# Tuning an Antibody Fv Against YjaB

The target was the bacterial N-acetyltransferase YjaB: MIQKVNKTEYPELISVWESSVKATHDFLKPEDFIFYKELIPNFFDNVSLYCIKNDQQQIIGFVGTHDESLEMLFVTADQIGKGIGKRLLLYAINELKISKVDVNKENQTATSFYKHFGFEVKSTSDLDGCGKPYPILHLELTKKPLN

The starting Fv, numbered sequentially along each chain, was: VH: EVQLVESGGGLIQPGGSLRLSCVVSGFTSRNQALSWIRQAPGKGLEWVSVIMVINFKLYADSVKGRFTISRDSSQNTLYLQMNSLRAEDTAVYYCARGFFLASAWGQGTLVTVSS VL: DIQMTQSPSPLSASVGDRVTITCQASQDIYDNLNWYQQKPGKAPKLLIHDASTLEAGVPSRFSGSGSGTDFTFTISSLQPEDIATYYCQQSLGLSVTFGGGTKVEIK

Structure prediction before any mutation:
Amino acid sequence: MIQKVNKTEYPELISVWESSVKATHDFLKPEDFIFYKELIPNFFDNVSLYCIKNDQQQIIGFVGTHDESLEMLFVTADQIGKGIGKRLLLYAINELKISKVDVNKENQTATSFYKHFGFEVKSTSDLDGCGKPYPILHLELTKKPLN
Amino acid sequence: EVQLVESGGGLIQPGGSLRLSCVVSGFTSRNQALSWIRQAPGKGLEWVSVIMVINFKLYADSVKGRFTISRDSSQNTLYLQMNSLRAEDTAVYYCARGFFLASAWGQGTLVTVSS
Amino acid sequence: DIQMTQSPSPLSASVGDRVTITCQASQDIYDNLNWYQQKPGKAPKLLIHDASTLEAGVPSRFSGSGSGTDFTFTISSLQPEDIATYYCQQSLGLSVTFGGGTKVEIK
């Protein structure tokens, strides 16, 4: 069941983020990983946050959206490859009406994931959304995914 | 061809207010960090403020509480609202694309705060 | 805050000279350092990012090196159009700080 995140759950989101990024973002310099870990809680109030919990009521994945853009999609490392990311993405597309996502150019797995669900690269940037030199692919949904 | 064009500078008395504008072109402004950086006459460069993706904002301590950064994505325009101006705010104000590196700069607009 | 100290300031050199500017950070910033050129009456221009990576279109006579706390910017053969003030800038952490600048003049 996908549900809204309460502010009291933000520390748990940071743990999910940390687990996910350590498993998926080898290209980050260690000092930039620390920077983003300290920065991301400040972004939570700027996005609409939804999560999936396991049977023990622990958050195992979450999405954050702003307007028509998917800003965050993170799944704990031990749940990657078990369909949690798909469930979150389809919810964001179908219920939250997002049509845009930015992905690090060096994150090939995430790029392939979004392309599989009907996103296409529309442009690139040399800097990421915080202004650090991590190139970004700007993807837009051009074909809605089948059920 | 990235371009940034500042306007709104002028002469103002201490305690006054000014609003600076920066019209950008050649890139999609909503998915980029945009900064204000200033240079007092004959002095070096000082970062002032940044607006990041999803409108996350940061300010230098020297302007926090007095300056407000904002952006209008439909007009590709960055703003700096400057209130309670002081003599030490006198500078050329540049807008720039980026934060940790300023990859493109405007030509600046002069703000003079003097009695 | 991370303090950035540039030297020399100012610097006078002849056309064709090798020019070296140094920048020292008050703490380890790894390779998170950028170099800008500001010609008289103009806005700054980014030349080098991450200590040594040249921006597209920047002449090969410009180079940067260093890591940790000590950084060097070099013009291998000074040209008349290189008269400018050069700034280093650290890019580690939530605030950005610039060095005091090095004004390069032709003697």

All structures and binding effects described here were computed, and none was tested by experiment.

## The heavy-chain CDR3 beside Leu127

Heavy-chain G98K and S103I were expected to lower affinity sharply. Both original residues had only grazed target Leu127. Their replacements rested against it, and Lys98 also reached target Gly131 and the Asp128 backbone. Meanwhile, backbone hydrogen bonds to this target loop changed partners, and heavy-chain Met52 lost target Cys130. The added bulk may have disturbed an existing fit, and the starting Fv remained the current lead.

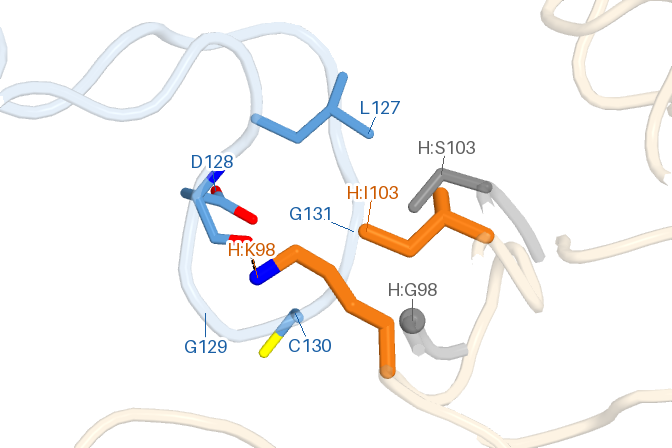
Heavy-chain G98K and S103I, with old side chains in gray, new ones in orange and target residues Leu127 to Gly131 in blue. In every panel, a dashed line is a polar contact in that particular model; only those that persist from model to model count as bonds in the text.

## The helical face and the neighboring loop

By the model's reckoning, the design with heavy-chain F56S and light-chain L92N was a far weaker binder than the current lead. Phe56 had lain across target Leu39, Asn42 and Phe43, whereas serine reached only Phe43. Asn92 gave up leucine's contact with target Glu31, and light-chain Asn32 lost its hydrogen bonds to the target. Both mutations removed nonpolar surface, so either could have been responsible.

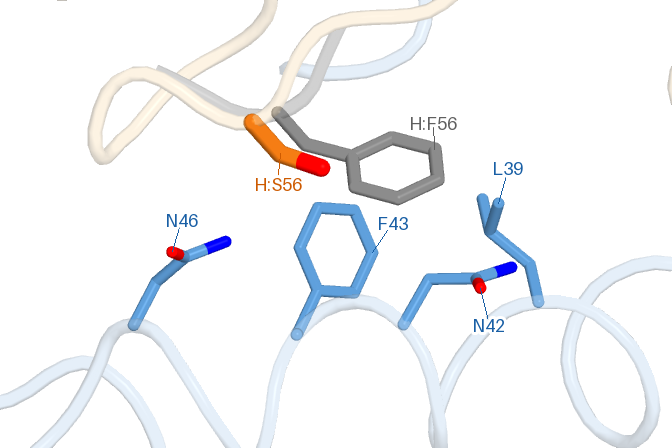
Heavy-chain F56S beside target Leu39, Asn42, Phe43 and Asn46.

Heavy-chain M52W with light-chain N32E appeared in the model to impair binding. Trp52 exchanged methionine's contact with target Cys130 for Phe43 and hydrogen-bonded to the Gly129 backbone, while heavy-chain Val53 lost its hold on that glycine. Glu32 replaced hydrogen bonds to target Lys29 and Glu31 with a salt bridge to Lys132, but sat near the like charge of target Asp32. Crowding, repulsion or both may have outweighed the gains.

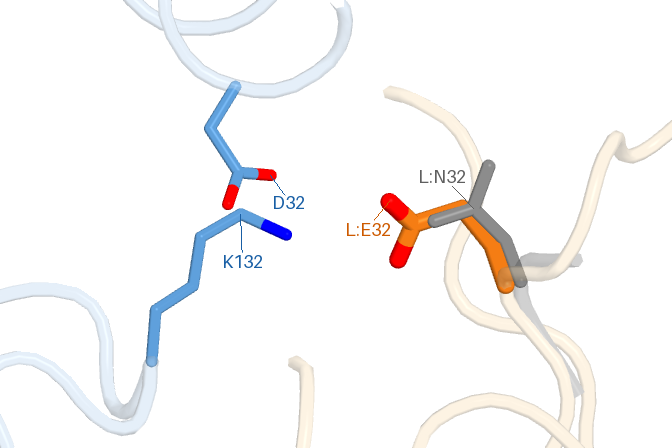
Light-chain N32E near target Asp32 and Lys132, with the old binder laid onto the new pose.

Heavy-chain F56Y was expected to raise affinity, and this design became the current lead. Tyrosine covered target Leu39, Asn42 and Phe43 just as phenylalanine had. It retained the aromatic ring and added a hydroxyl, a reasonable match for a partly polar patch, but the unchanged contacts did not explain the gain.

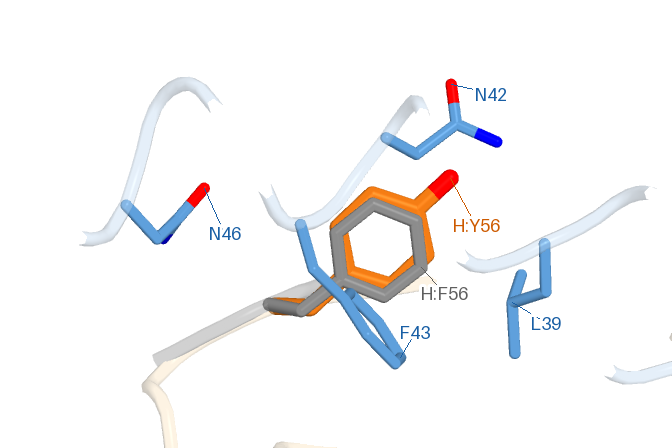
Heavy-chain F56Y with target Leu39, Asn42, Phe43 and Asn46.

The model rated heavy-chain Y56D with light-chain L94E a much weaker binder than the current lead. Asp56 kept only target Phe43, losing Leu39 and Asn42. Glu94 kept target Phe35 but also let go of Leu39. Carboxylates are costly to remove from water, and this largely hydrophobic surface probably offered little in return.

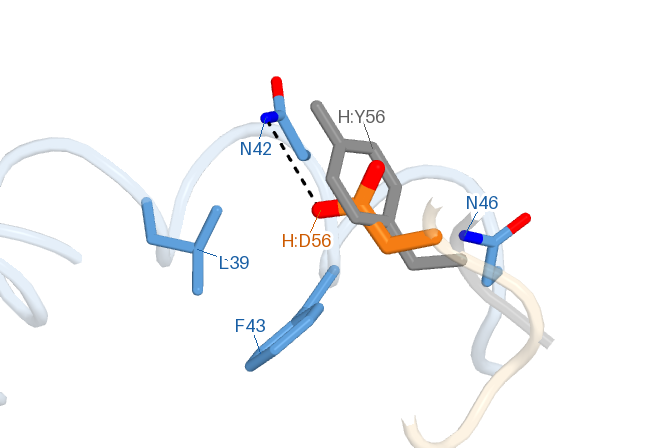
Heavy-chain Y56D facing target Leu39, Asn42, Phe43 and Asn46.

Heavy-chain N31Q and M52Y appeared to impair predicted binding severely. Gln31 still touched target His138, and Tyr52 met target Phe43 and Cys130, as methionine did in the current lead. Nearby, however, heavy-chain Gln32 lost its hydrogen bond to target Ser125, and the backbone bond with target Gly129 shifted from heavy-chain Val53 to Ala33. The larger side chains may have displaced their neighbors.

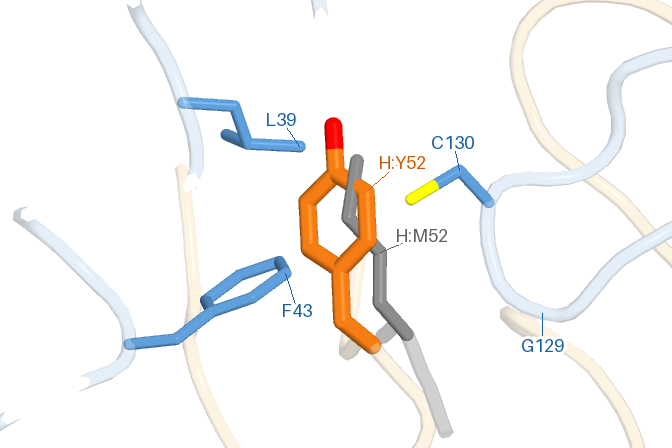
Heavy-chain M52Y among target Leu39, Phe43, Gly129 and Cys130.

Heavy-chain R30M and M52L were expected to reduce affinity greatly. Arg30 had brushed target Asp67 and Ser69, while the uncharged Met30 found no lasting partner. Leu52 retained target Cys130 but lost Phe43. Heavy-chain Asn31 and Gln32 also parted from target His138 and Ser125, suggesting a wider disturbance that could not be assigned to either mutation alone.

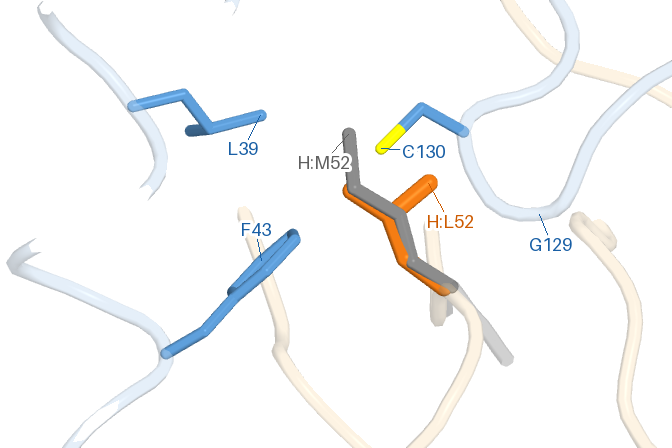
Heavy-chain M52L among target Leu39, Phe43, Gly129 and Cys130.

## The charged patch around Lys29

By the model's estimate, light-chain N32D made a weaker binder than the current lead. Asparagine had hydrogen-bonded to both target Lys29 and Glu31. Aspartate formed a salt bridge with Lys29 but brought negative charge close to target Glu31 and Asp32, and light-chain Asp50 lost its own bridge to Lys29. Together with the earlier glutamate, this suggested that the site suited a neutral amide, which can both donate and accept hydrogen bonds.

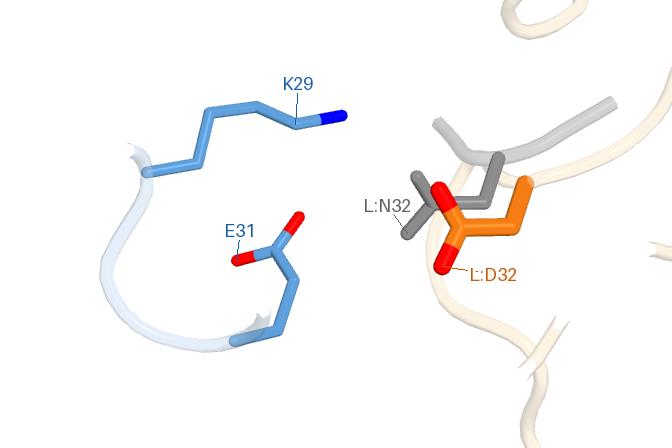
Light-chain N32D beside target Lys29 and Glu31.

## The loop from Asp126 to Pro133

Heavy-chain Q32A and L101V appeared to improve modeled binding, and both joined F56Y in the current lead. Ala32 gave up glutamine's hydrogen bond to target Ser125. Val101 preserved leucine's contacts with target Leu127 and Pro133, while its backbone and that of heavy-chain Phe100 now hydrogen-bonded to target Gly131. Smaller side chains may have let the backbones settle together, although neither mutation was tried alone.

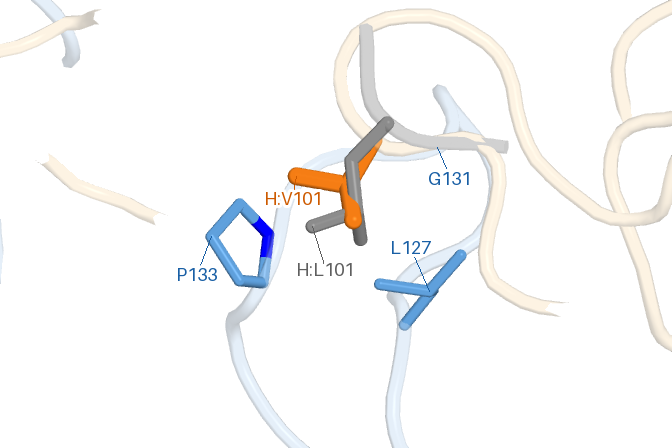
Heavy-chain L101V with target Leu127, Gly131 and Pro133.

Heavy-chain A33Y with light-chain D50I was expected to lower affinity steeply. Ala33 had lightly touched target Gly129, Cys130 and Gly131, and Asp50 had paired with target Lys29. The model could not place this design reliably, so its new contacts were unknown. Tyrosine may have been too large beside the loop, and isoleucine could not supply a salt bridge.

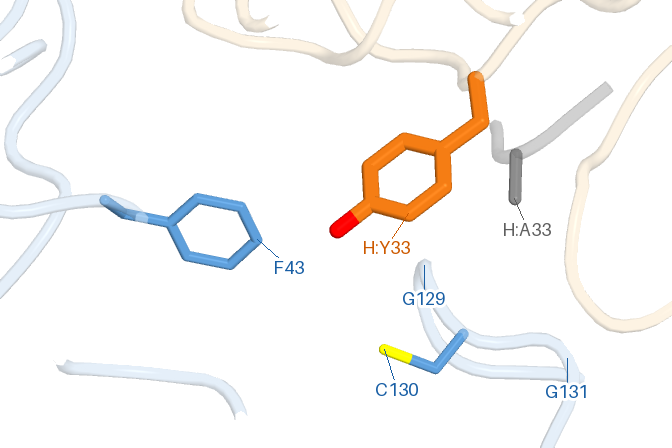
Heavy-chain A33Y near target Phe43, Gly129, Cys130 and Gly131.

The model judged the design with heavy-chain F99D and F100V far weaker than the current lead. Asp99 pressed against target Cys130, which Phe99 had only skimmed. Val100 kept target Gly131 and Lys132 but no longer reached Phe35, and its backbone bond moved from Gly131 to Cys130. Heavy-chain Val53 also lost target Gly129. Lost aromatic packing and a charge placed against the loop were both plausible costs.

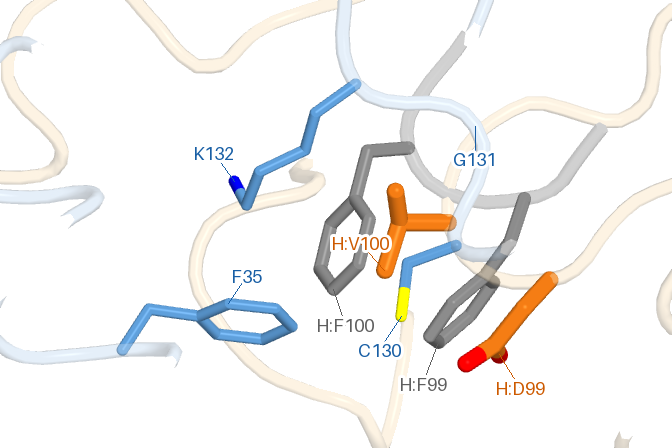
Heavy-chain F99D and F100V beside target Phe35, Cys130, Gly131 and Lys132.

Heavy-chain R97L with light-chain D50F appeared to weaken computed binding. Arg97 had formed a salt bridge with target Asp126, and Asp50 with target Lys29. Leu97 scarcely reached target Leu127, while Phe50 lay against Lys29 and Pro133. The new packing apparently did not repay the lost charge pairs, though contacts also shifted elsewhere.

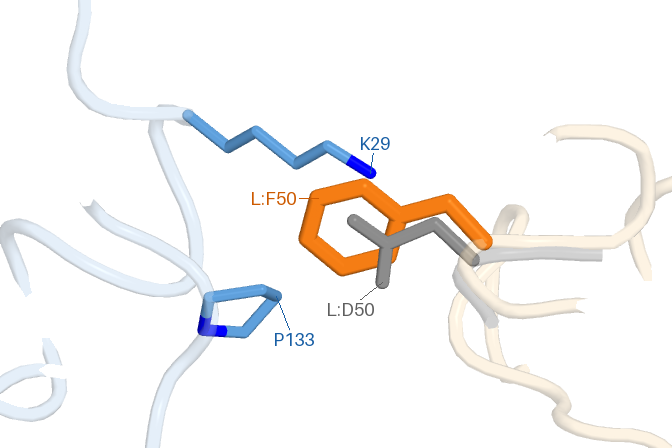
Light-chain D50F with target Lys29 and Pro133.

Heavy-chain R30G and F100N were expected to cost a great deal of affinity. Gly30 lost the salt bridge that arginine made with target Asp67 in the current lead. Asn100 kept target Lys132 and the backbone bond to Gly131 but lost Phe35 and Cys130, and heavy-chain Val101 lost its own bond to Gly131. This again suggested a role for the ring at position 100, with the second mutation clouding the attribution.

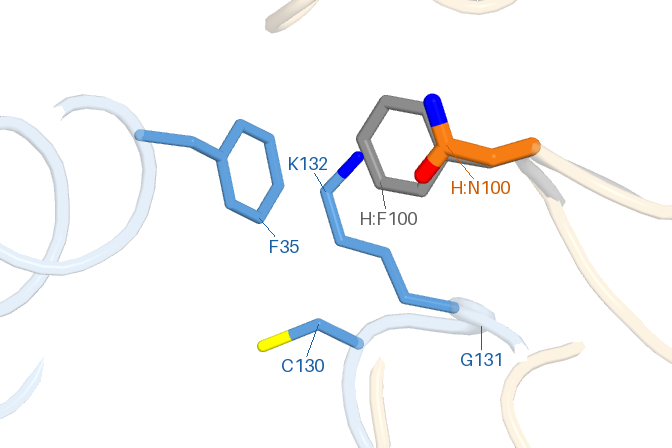
Heavy-chain F100N beside target Phe35, Cys130, Gly131 and Lys132.

## Where helix meets strand at Val47 and His66

By the model's reckoning, heavy-chain M52I and I54L gave a stronger binder than the current lead, and both were kept. Ile52 held target Cys130 but released Leu39 and Phe43. Leu54 retained target Phe43 and Glu71, lost a backbone hydrogen bond to Asn46, and reached Val47 and His66, which Ile54 had touched at the start but no longer did. Heavy-chain Thr28 and Arg30 gained hydrogen bonds to target Ser123 and Ser69, respectively. Both positions stayed hydrophobic, so the pair's advantage probably lay in shape.

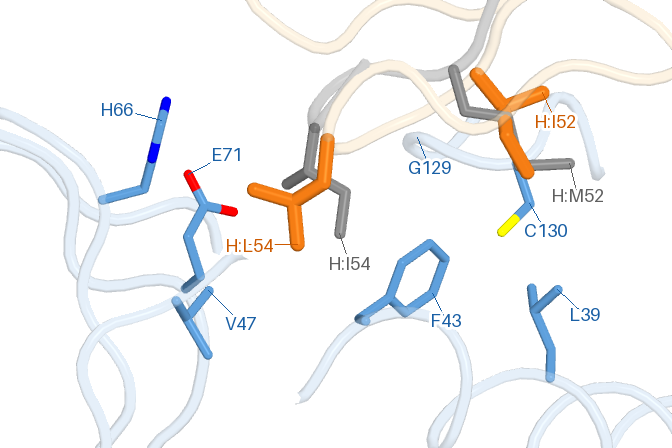
Heavy-chain M52I and I54L among target Phe43, Val47, His66, Glu71 and Cys130.

## The whole interface

The best design carried heavy-chain Q32A, M52I, I54L, F56Y and L101V, and was predicted to bind far more strongly than the starting Fv, with a confidently modeled interface.

Its sequence was: VH: EVQLVESGGGLIQPGGSLRLSCVVSGFTSRNAALSWIRQAPGKGLEWVSVIIVLNYKLYADSVKGRFTISRDSSQNTLYLQMNSLRAEDTAVYYCARGFFVASAWGQGTLVTVSS VL: DIQMTQSPSPLSASVGDRVTITCQASQDIYDNLNWYQQKPGKAPKLLIHDASTLEAGVPSRFSGSGSGTDFTFTISSLQPEDIATYYCQQSLGLSVTFGGGTKVEIK

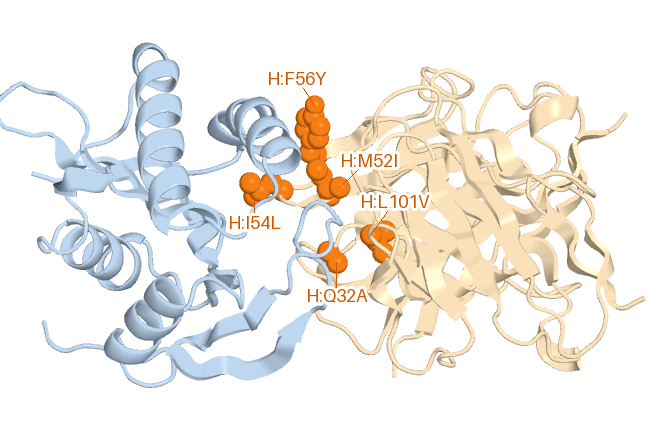
The final complex, with YjaB in pale blue, the Fv in pale orange and side chains that differ from the start as orange spheres.

The predictions favored aromatic rings at heavy-chain 56, preferably tyrosine, against target Leu39, Asn42 and Phe43, and at heavy-chain 100 against target Phe35. Around these they favored aliphatic heavy-chain Ile52 and Leu54, and compact Ala32 and Val101, with backbone hydrogen bonds to target Gly129 and Gly131. At the polar edges, the preferred designs kept heavy-chain Arg30 and Arg97, a neutral light-chain Asn32, and light-chain Asp50 paired with target Lys29.

The predictions disfavored acids at light-chain 32 or against the hydrophobic helical face, and added bulk at heavy-chain 33, 52, 98 and 103. Because most mutations came in pairs, the firmest single-position preferences were heavy-chain Tyr56 and light-chain Asn32.